The binding site on this HPt domain-containing protein from Gammaproteobacteria poses a problem of mixed chemistry. Its largely helical surface sets leucine, methionine and tyrosine among charged and amide side chains, and a nanobody has to accommodate both kinds. Every structure and binding outcome here was predicted by modelling, not measured.

Target sequence: MNMARLNMSQIDELKDLMEEAFADLVETYISDCEEKITRLRAAIEASDAPLSAEISHSLKGSSANICAEDLSDLFKAIEDQARLDNLSQMPQPFSDVQDEYQRVKGALQNLL

Starting nanobody: EVQLVESGGGLVQAGGSLRLSCVASGIDVDELLIAWYRQPPGNERDWVATIVLQHPSYADSVKGRFTVSRDNAKNTLYLQMNSLEPEDTATYYCWDLRRKIWGQGTLVTVSS

Residues are numbered sequentially along each chain, without an antibody scheme. All mutations were in the nanobody, and each variant was compared with the parent sequence, the best design up to that point.

## Variant 1: positions 28 and 30

With tyrosine in place of Asp28 and lysine in place of Asp30, the nanobody was expected to be a much weaker binder. In CDR1, Asp28 had grazed the target's His57 and Lys60, while Asp30 hydrogen-bonded to His57 and, through its backbone, to target Asn65. The variant could not be placed reliably. Losing negative charge near Lys60 may have hurt, but the mutations were not separated.

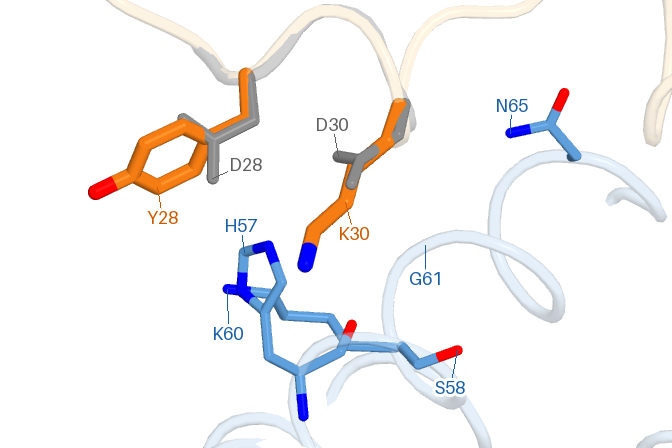
Tyrosine and lysine (orange) in place of Asp28 and Asp30 (gray), overlaid on the parent's pose near target His57, Lys60 and Asn65 (blue). In every panel, a dashed line is a polar contact in that particular model; some don't hold up in repeat predictions, and the text doesn't count them.

## Variant 2: position 51

Aspartate in place of Ile51 was predicted to be severely damaging. This CDR2 residue had only brushed target Asn65, so contacts did not explain the result. The binding pose became uncertain, perhaps because the charge disturbed the nanobody's own packing.

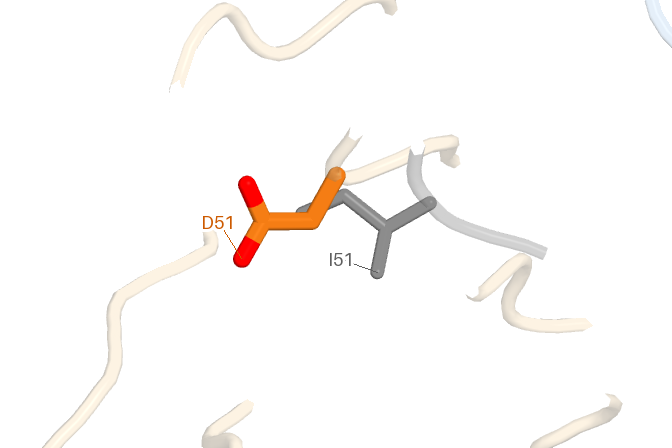
Aspartate in place of Ile51, with no target residue close enough to draw.

## Variant 3: position 30

Tryptophan in place of Asp30 underperformed in silico. No dependable pose remained where aspartate had bonded to the target's His57 and Asn65. A large ring probably suited this polar spot poorly.

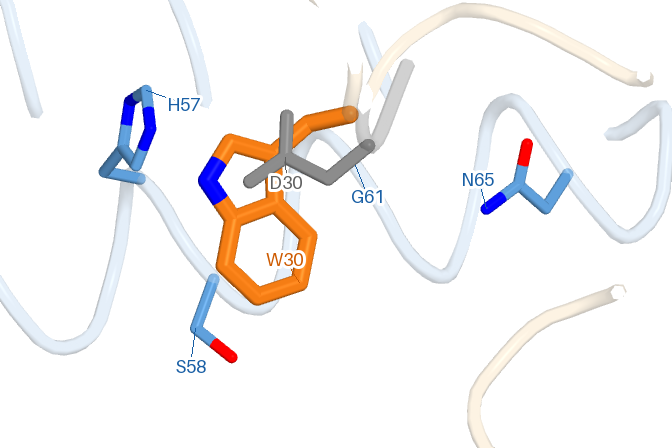
Tryptophan in place of Asp30, near target His57, Ser58 and Asn65.

## Variant 4: positions 28 and 53

Tyrosine in place of Asp28, with glutamine in place of Leu53, was computed to be highly unfavorable. Leu53, in CDR2, had nestled against the target's Leu25, Tyr29, Ser62 and Asn65. The variant had no well-defined pose. A polar amide may have replaced that packing badly, although Tyr28 could also have been responsible.

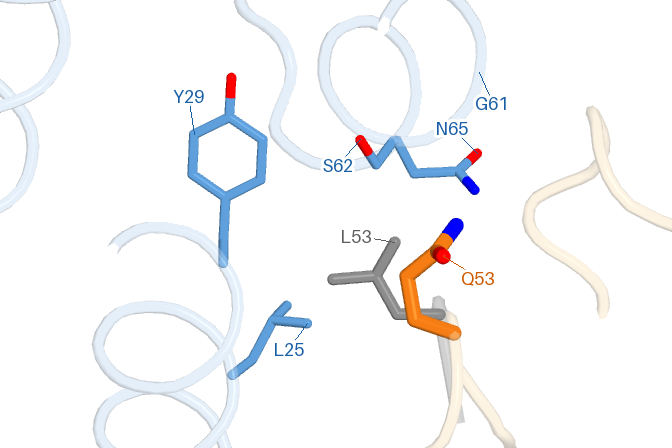
Glutamine in place of Leu53, near target Leu25, Tyr29, Ser62 and Asn65.

## Variant 5: position 97

A weaker binder was expected with asparagine in place of Leu97. This CDR3 leucine had rested on the target's Gln10 and Glu13, and the variant's placement was unreliable. Even those polar residues have aliphatic stems, which leucine probably covered better.

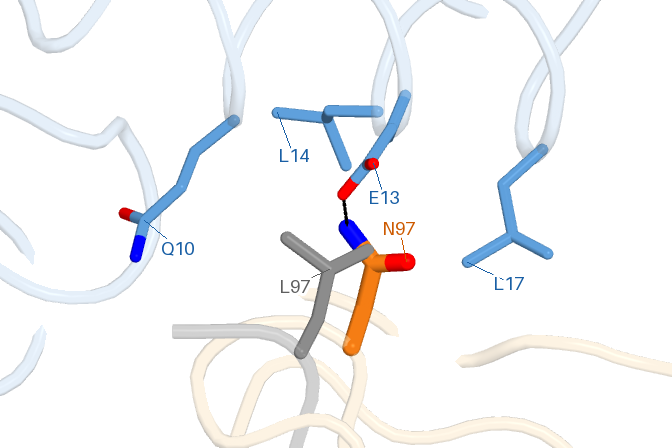
Asparagine in place of Leu97, near target Gln10, Glu13 and Leu14.

## Variant 6: positions 33 and 98

Tyrosine in place of Leu33, together with lysine in place of Arg98, underperformed badly in silico. Leu33 had lightly touched the target's Leu14, Asn65 and Cys67. Arg98 had lain against target Gln10 and Glu69, with a backbone hydrogen bond to Gln10. Crowding by tyrosine was plausible, but with paired mutations and no trustworthy pose, the cause stayed open.

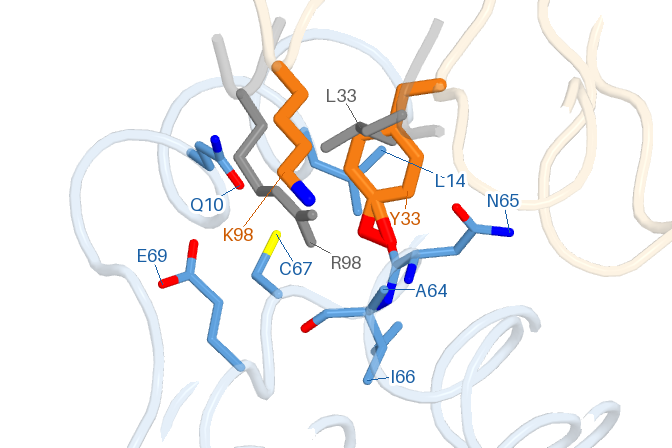
Tyrosine and lysine in place of Leu33 and Arg98, near target Gln10, Leu14, Asn65 and Glu69.

## Variant 7: positions 33 and 55

Isoleucine in place of Leu33, with valine in place of His55, was predicted to be advantageous. Ile33 settled against target Asn65. His55 had contacted the target's Asp24, Leu25 and Thr28, hydrogen-bonding to the last, whereas Val55 lay on Met18 and Leu25. The nanobody's Glu31 lost its packing on target Lys60. Better nonpolar fit may have outweighed the losses, though neither mutation could be credited alone. Both entered the parent sequence.

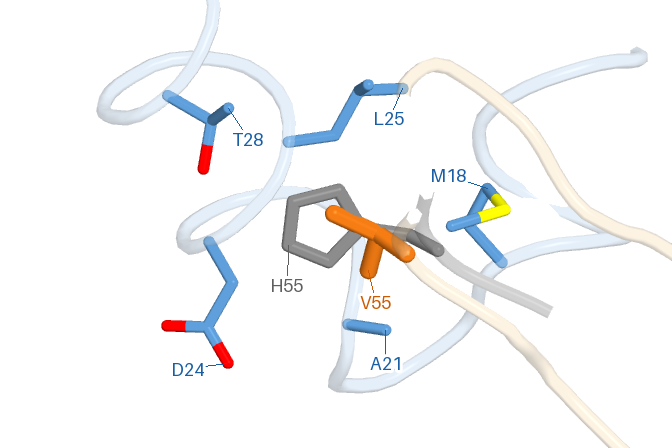
Valine in place of His55, near target Met18, Asp24, Leu25 and Thr28.

## Variant 8: position 53

Arginine in place of Leu53 was computed to be strongly unfavorable. No credible pose replaced the one with leucine against the target's Leu25, Tyr29, Ser62 and Asn65. That niche probably could not accommodate a long, charged side chain.

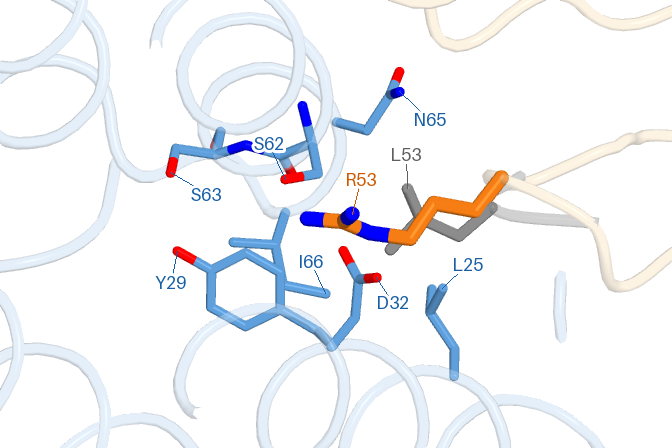
Arginine in place of Leu53, overlaid on the parent's pose near target Leu25, Tyr29 and Asn65.

## Variant 9: position 52

Alanine in place of Val52 outperformed the parent sequence in silico. Valine had contacted the target's Met18, Leu25 and Asn65, and alanine kept only Leu25. However, the backbone of the nanobody's Leu53 gained a hydrogen bond to Asn65, suggesting that less bulk let CDR2 seat better. The mutation was carried forward.

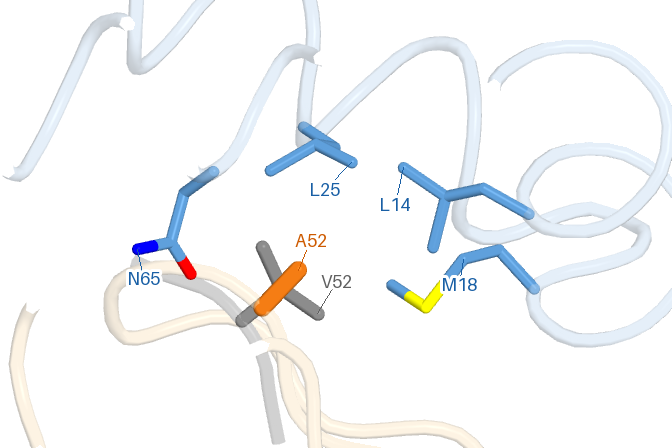
Alanine in place of Val52, near target Met18, Leu25 and Asn65.

## Variant 10: position 32

Methionine in place of Leu32 was predicted to be tolerated, without gain. Both side chains merely skimmed target Asn65. The nanobody's Asp30 regained a hydrogen bond to target His57, to no evident benefit, and the parent sequence stayed.

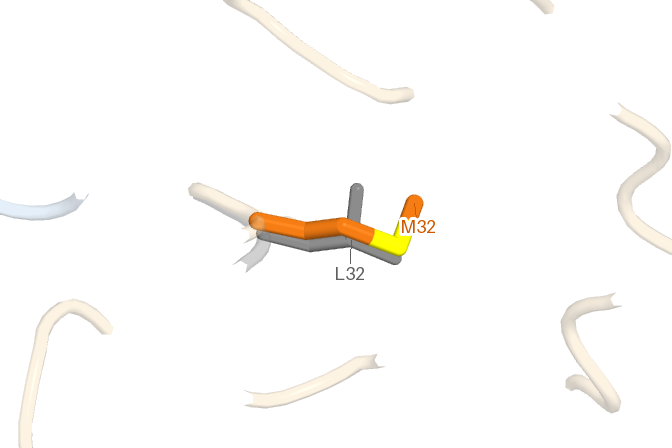
Methionine in place of Leu32, with no target residue within drawing range.

## Variant 11: position 57

Alanine in place of Ser57 was computed to be neutral and was not kept. Serine had hydrogen-bonded to the backbone of target Leu17 and Met18 and leaned on Met18. Alanine retained only the packing, and the nanobody's Thr50 lost contact with Met18. The hydroxyl thus appeared dispensable.

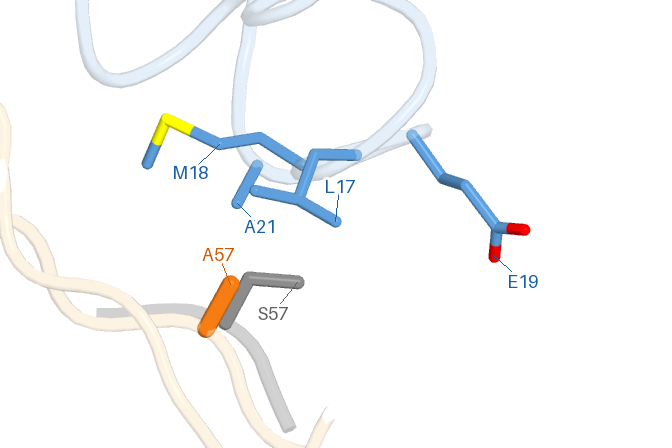
Alanine in place of Ser57, near target Leu17 and Met18.

## Variant 12: position 57

Aspartate in place of Ser57 was expected to give a weaker binder. It lay against the target's Met18 and Ala21, losing serine's hydrogen bonds and the packing of the nanobody's Thr50 on Met18. Alanine had shared those losses, so the likelier problem was a carboxylate near backbone carbonyls and target Glu19.

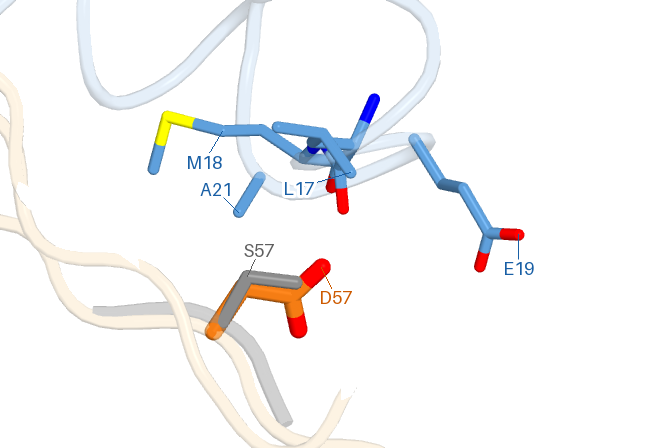
Aspartate in place of Ser57, near target Leu17, Met18, Glu19 and Ala21.

## Variant 13: position 98

Leucine in place of Arg98 performed about as well as the parent sequence in silico and was not adopted. It lost contact with target Ala64 but preserved the packing and backbone hydrogen bond to target Gln10. Positive charge seemed unnecessary here.

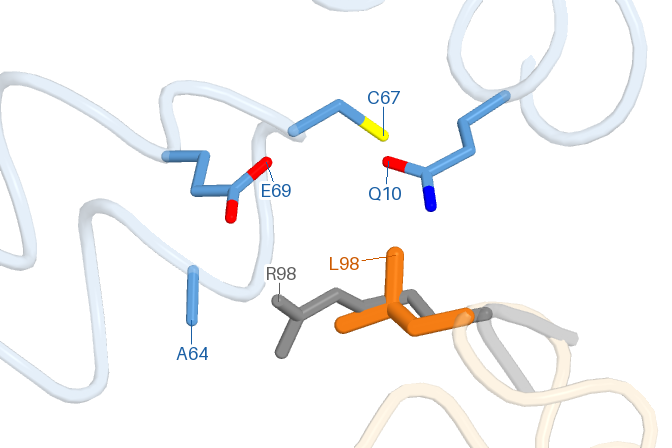
Leucine in place of Arg98, near target Gln10, Ala64 and Glu69.

## Variant 14: positions 31 and 33

Leucine in place of Glu31, combined with valine in place of Ile33, was predicted to be damaging. The salt bridge from Glu31 to target Lys60 gave way to simple packing. Ile33 had reached the target's Leu14 and Asn65, but the shorter valine reached only Asn65. Either loss could have mattered.

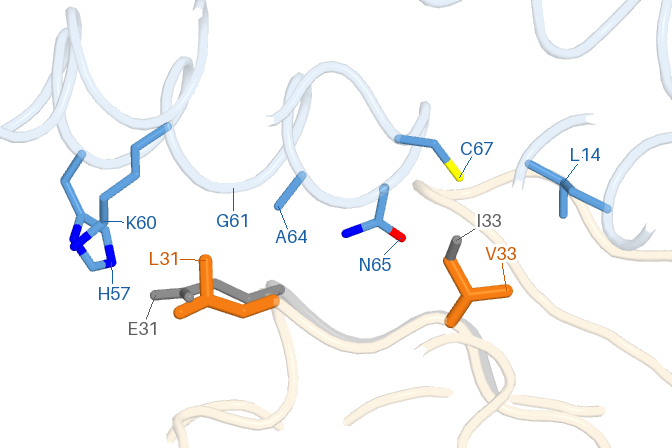
Leucine and valine in place of Glu31 and Ile33, near target Leu14, Lys60 and Asn65.

## Variant 15: positions 32 and 53

A far weaker binder was expected with aspartate in place of Leu32 and serine in place of Leu53. Position 32 still only grazed target Asn65. Ser53 barely reached the niche leucine had filled and lost its backbone bond to Asn65. The nanobody's Ala52 gained contact with target Met18, but its Leu97 lost packing, and Arg98 its backbone bond, to target Gln10. An underfilled niche was a likely cause, though Asp32 may have contributed.

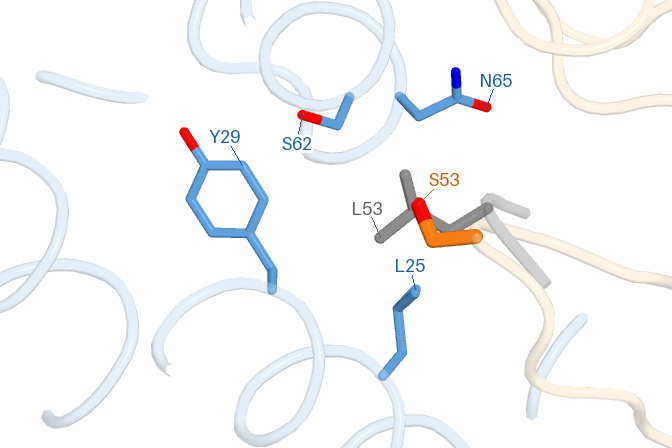
Serine in place of Leu53, near target Leu25, Tyr29, Ser62 and Asn65.

## Variant 16: position 53

Isoleucine in place of Leu53 was predicted to be tolerated, leaving the parent sequence unchanged. It reproduced leucine's contacts with the target's Leu25, Tyr29, Ser62 and Asn65, backbone bond included. Hydrogen bonds appeared from the nanobody's Asp30 to target His57 and from its Leu32 backbone to Asn65, without net gain. Size and nonpolar character apparently mattered more than branching.

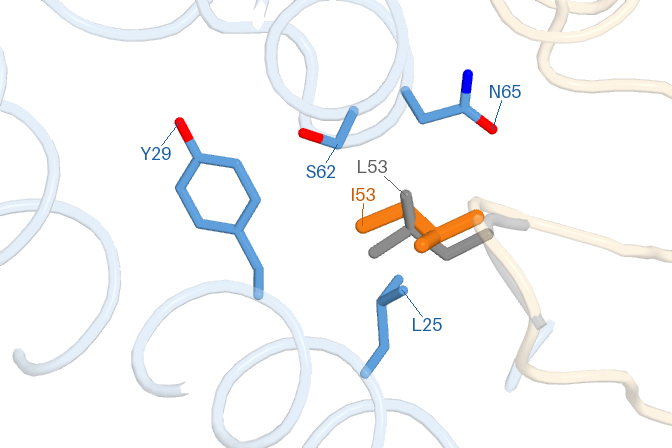
Isoleucine in place of Leu53, near target Leu25, Tyr29, Ser62 and Asn65.

## Variant 17: position 56

Alanine in place of Pro56 was computed to be favorable and joined the parent sequence. Both residues scarcely touched the target's Met18 and Ala21, so local contacts did not explain the gain. The nanobody's Arg98 added a hydrogen bond to target Gln10; removing proline's constraint may have let the binder settle differently.

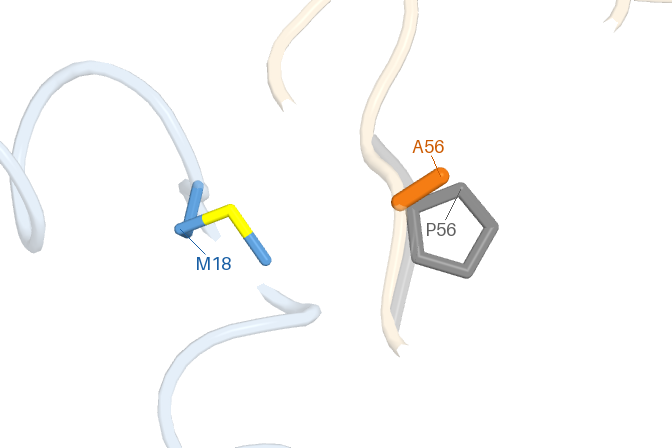
Alanine in place of Pro56, near target Met18.

## What the predictions favor

The best design was variant 17, carrying Ile33, Ala52, Val55 and Ala56. It had a confidently modelled interface and was expected to be a much stronger binder than the starting nanobody.

Final sequence: EVQLVESGGGLVQAGGSLRLSCVASGIDVDELIIAWYRQPPGNERDWVATIALQVASYADSVKGRFTVSRDNAKNTLYLQMNSLEPEDTATYYCWDLRRKIWGQGTLVTVSS

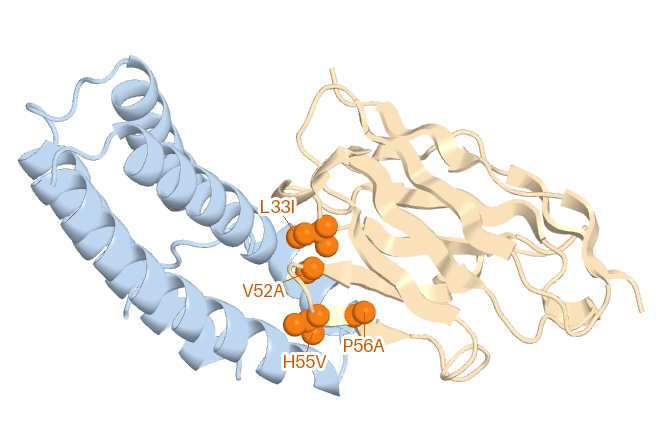
The final complex, with the target pale blue, the nanobody pale orange and the mutated side chains as orange spheres.

The predictions favored nonpolar side chains of modest size over the target's Leu14, Met18 and Leu25. In the nanobody, that meant leucine or isoleucine at 53, alanine at 52, and Ile33 with Val55, which were introduced together. Alanine was also preferred to proline at 56. Leu97 suited target Gln10 and Glu13, serine or alanine served at 57, and arginine or leucine served at 98.

Polar contacts surrounded this packing. Target Asn65 hydrogen-bonded to the nanobody's Arg70 and to the backbones of its Asp30 and Leu53. The nanobody's Glu31, Arg98 and Lys100 formed salt bridges with target Lys60, Glu69 and Glu13, respectively, though their individual value was not established.

The models argued against arginine at nanobody position 53, aspartate at 51 or 57, tryptophan at 30 and asparagine at 97. Glutamine or serine at 53, tyrosine at 28 or 33, lysine at 30 and the loss of Glu31 also warranted caution, but were seen only alongside another mutation.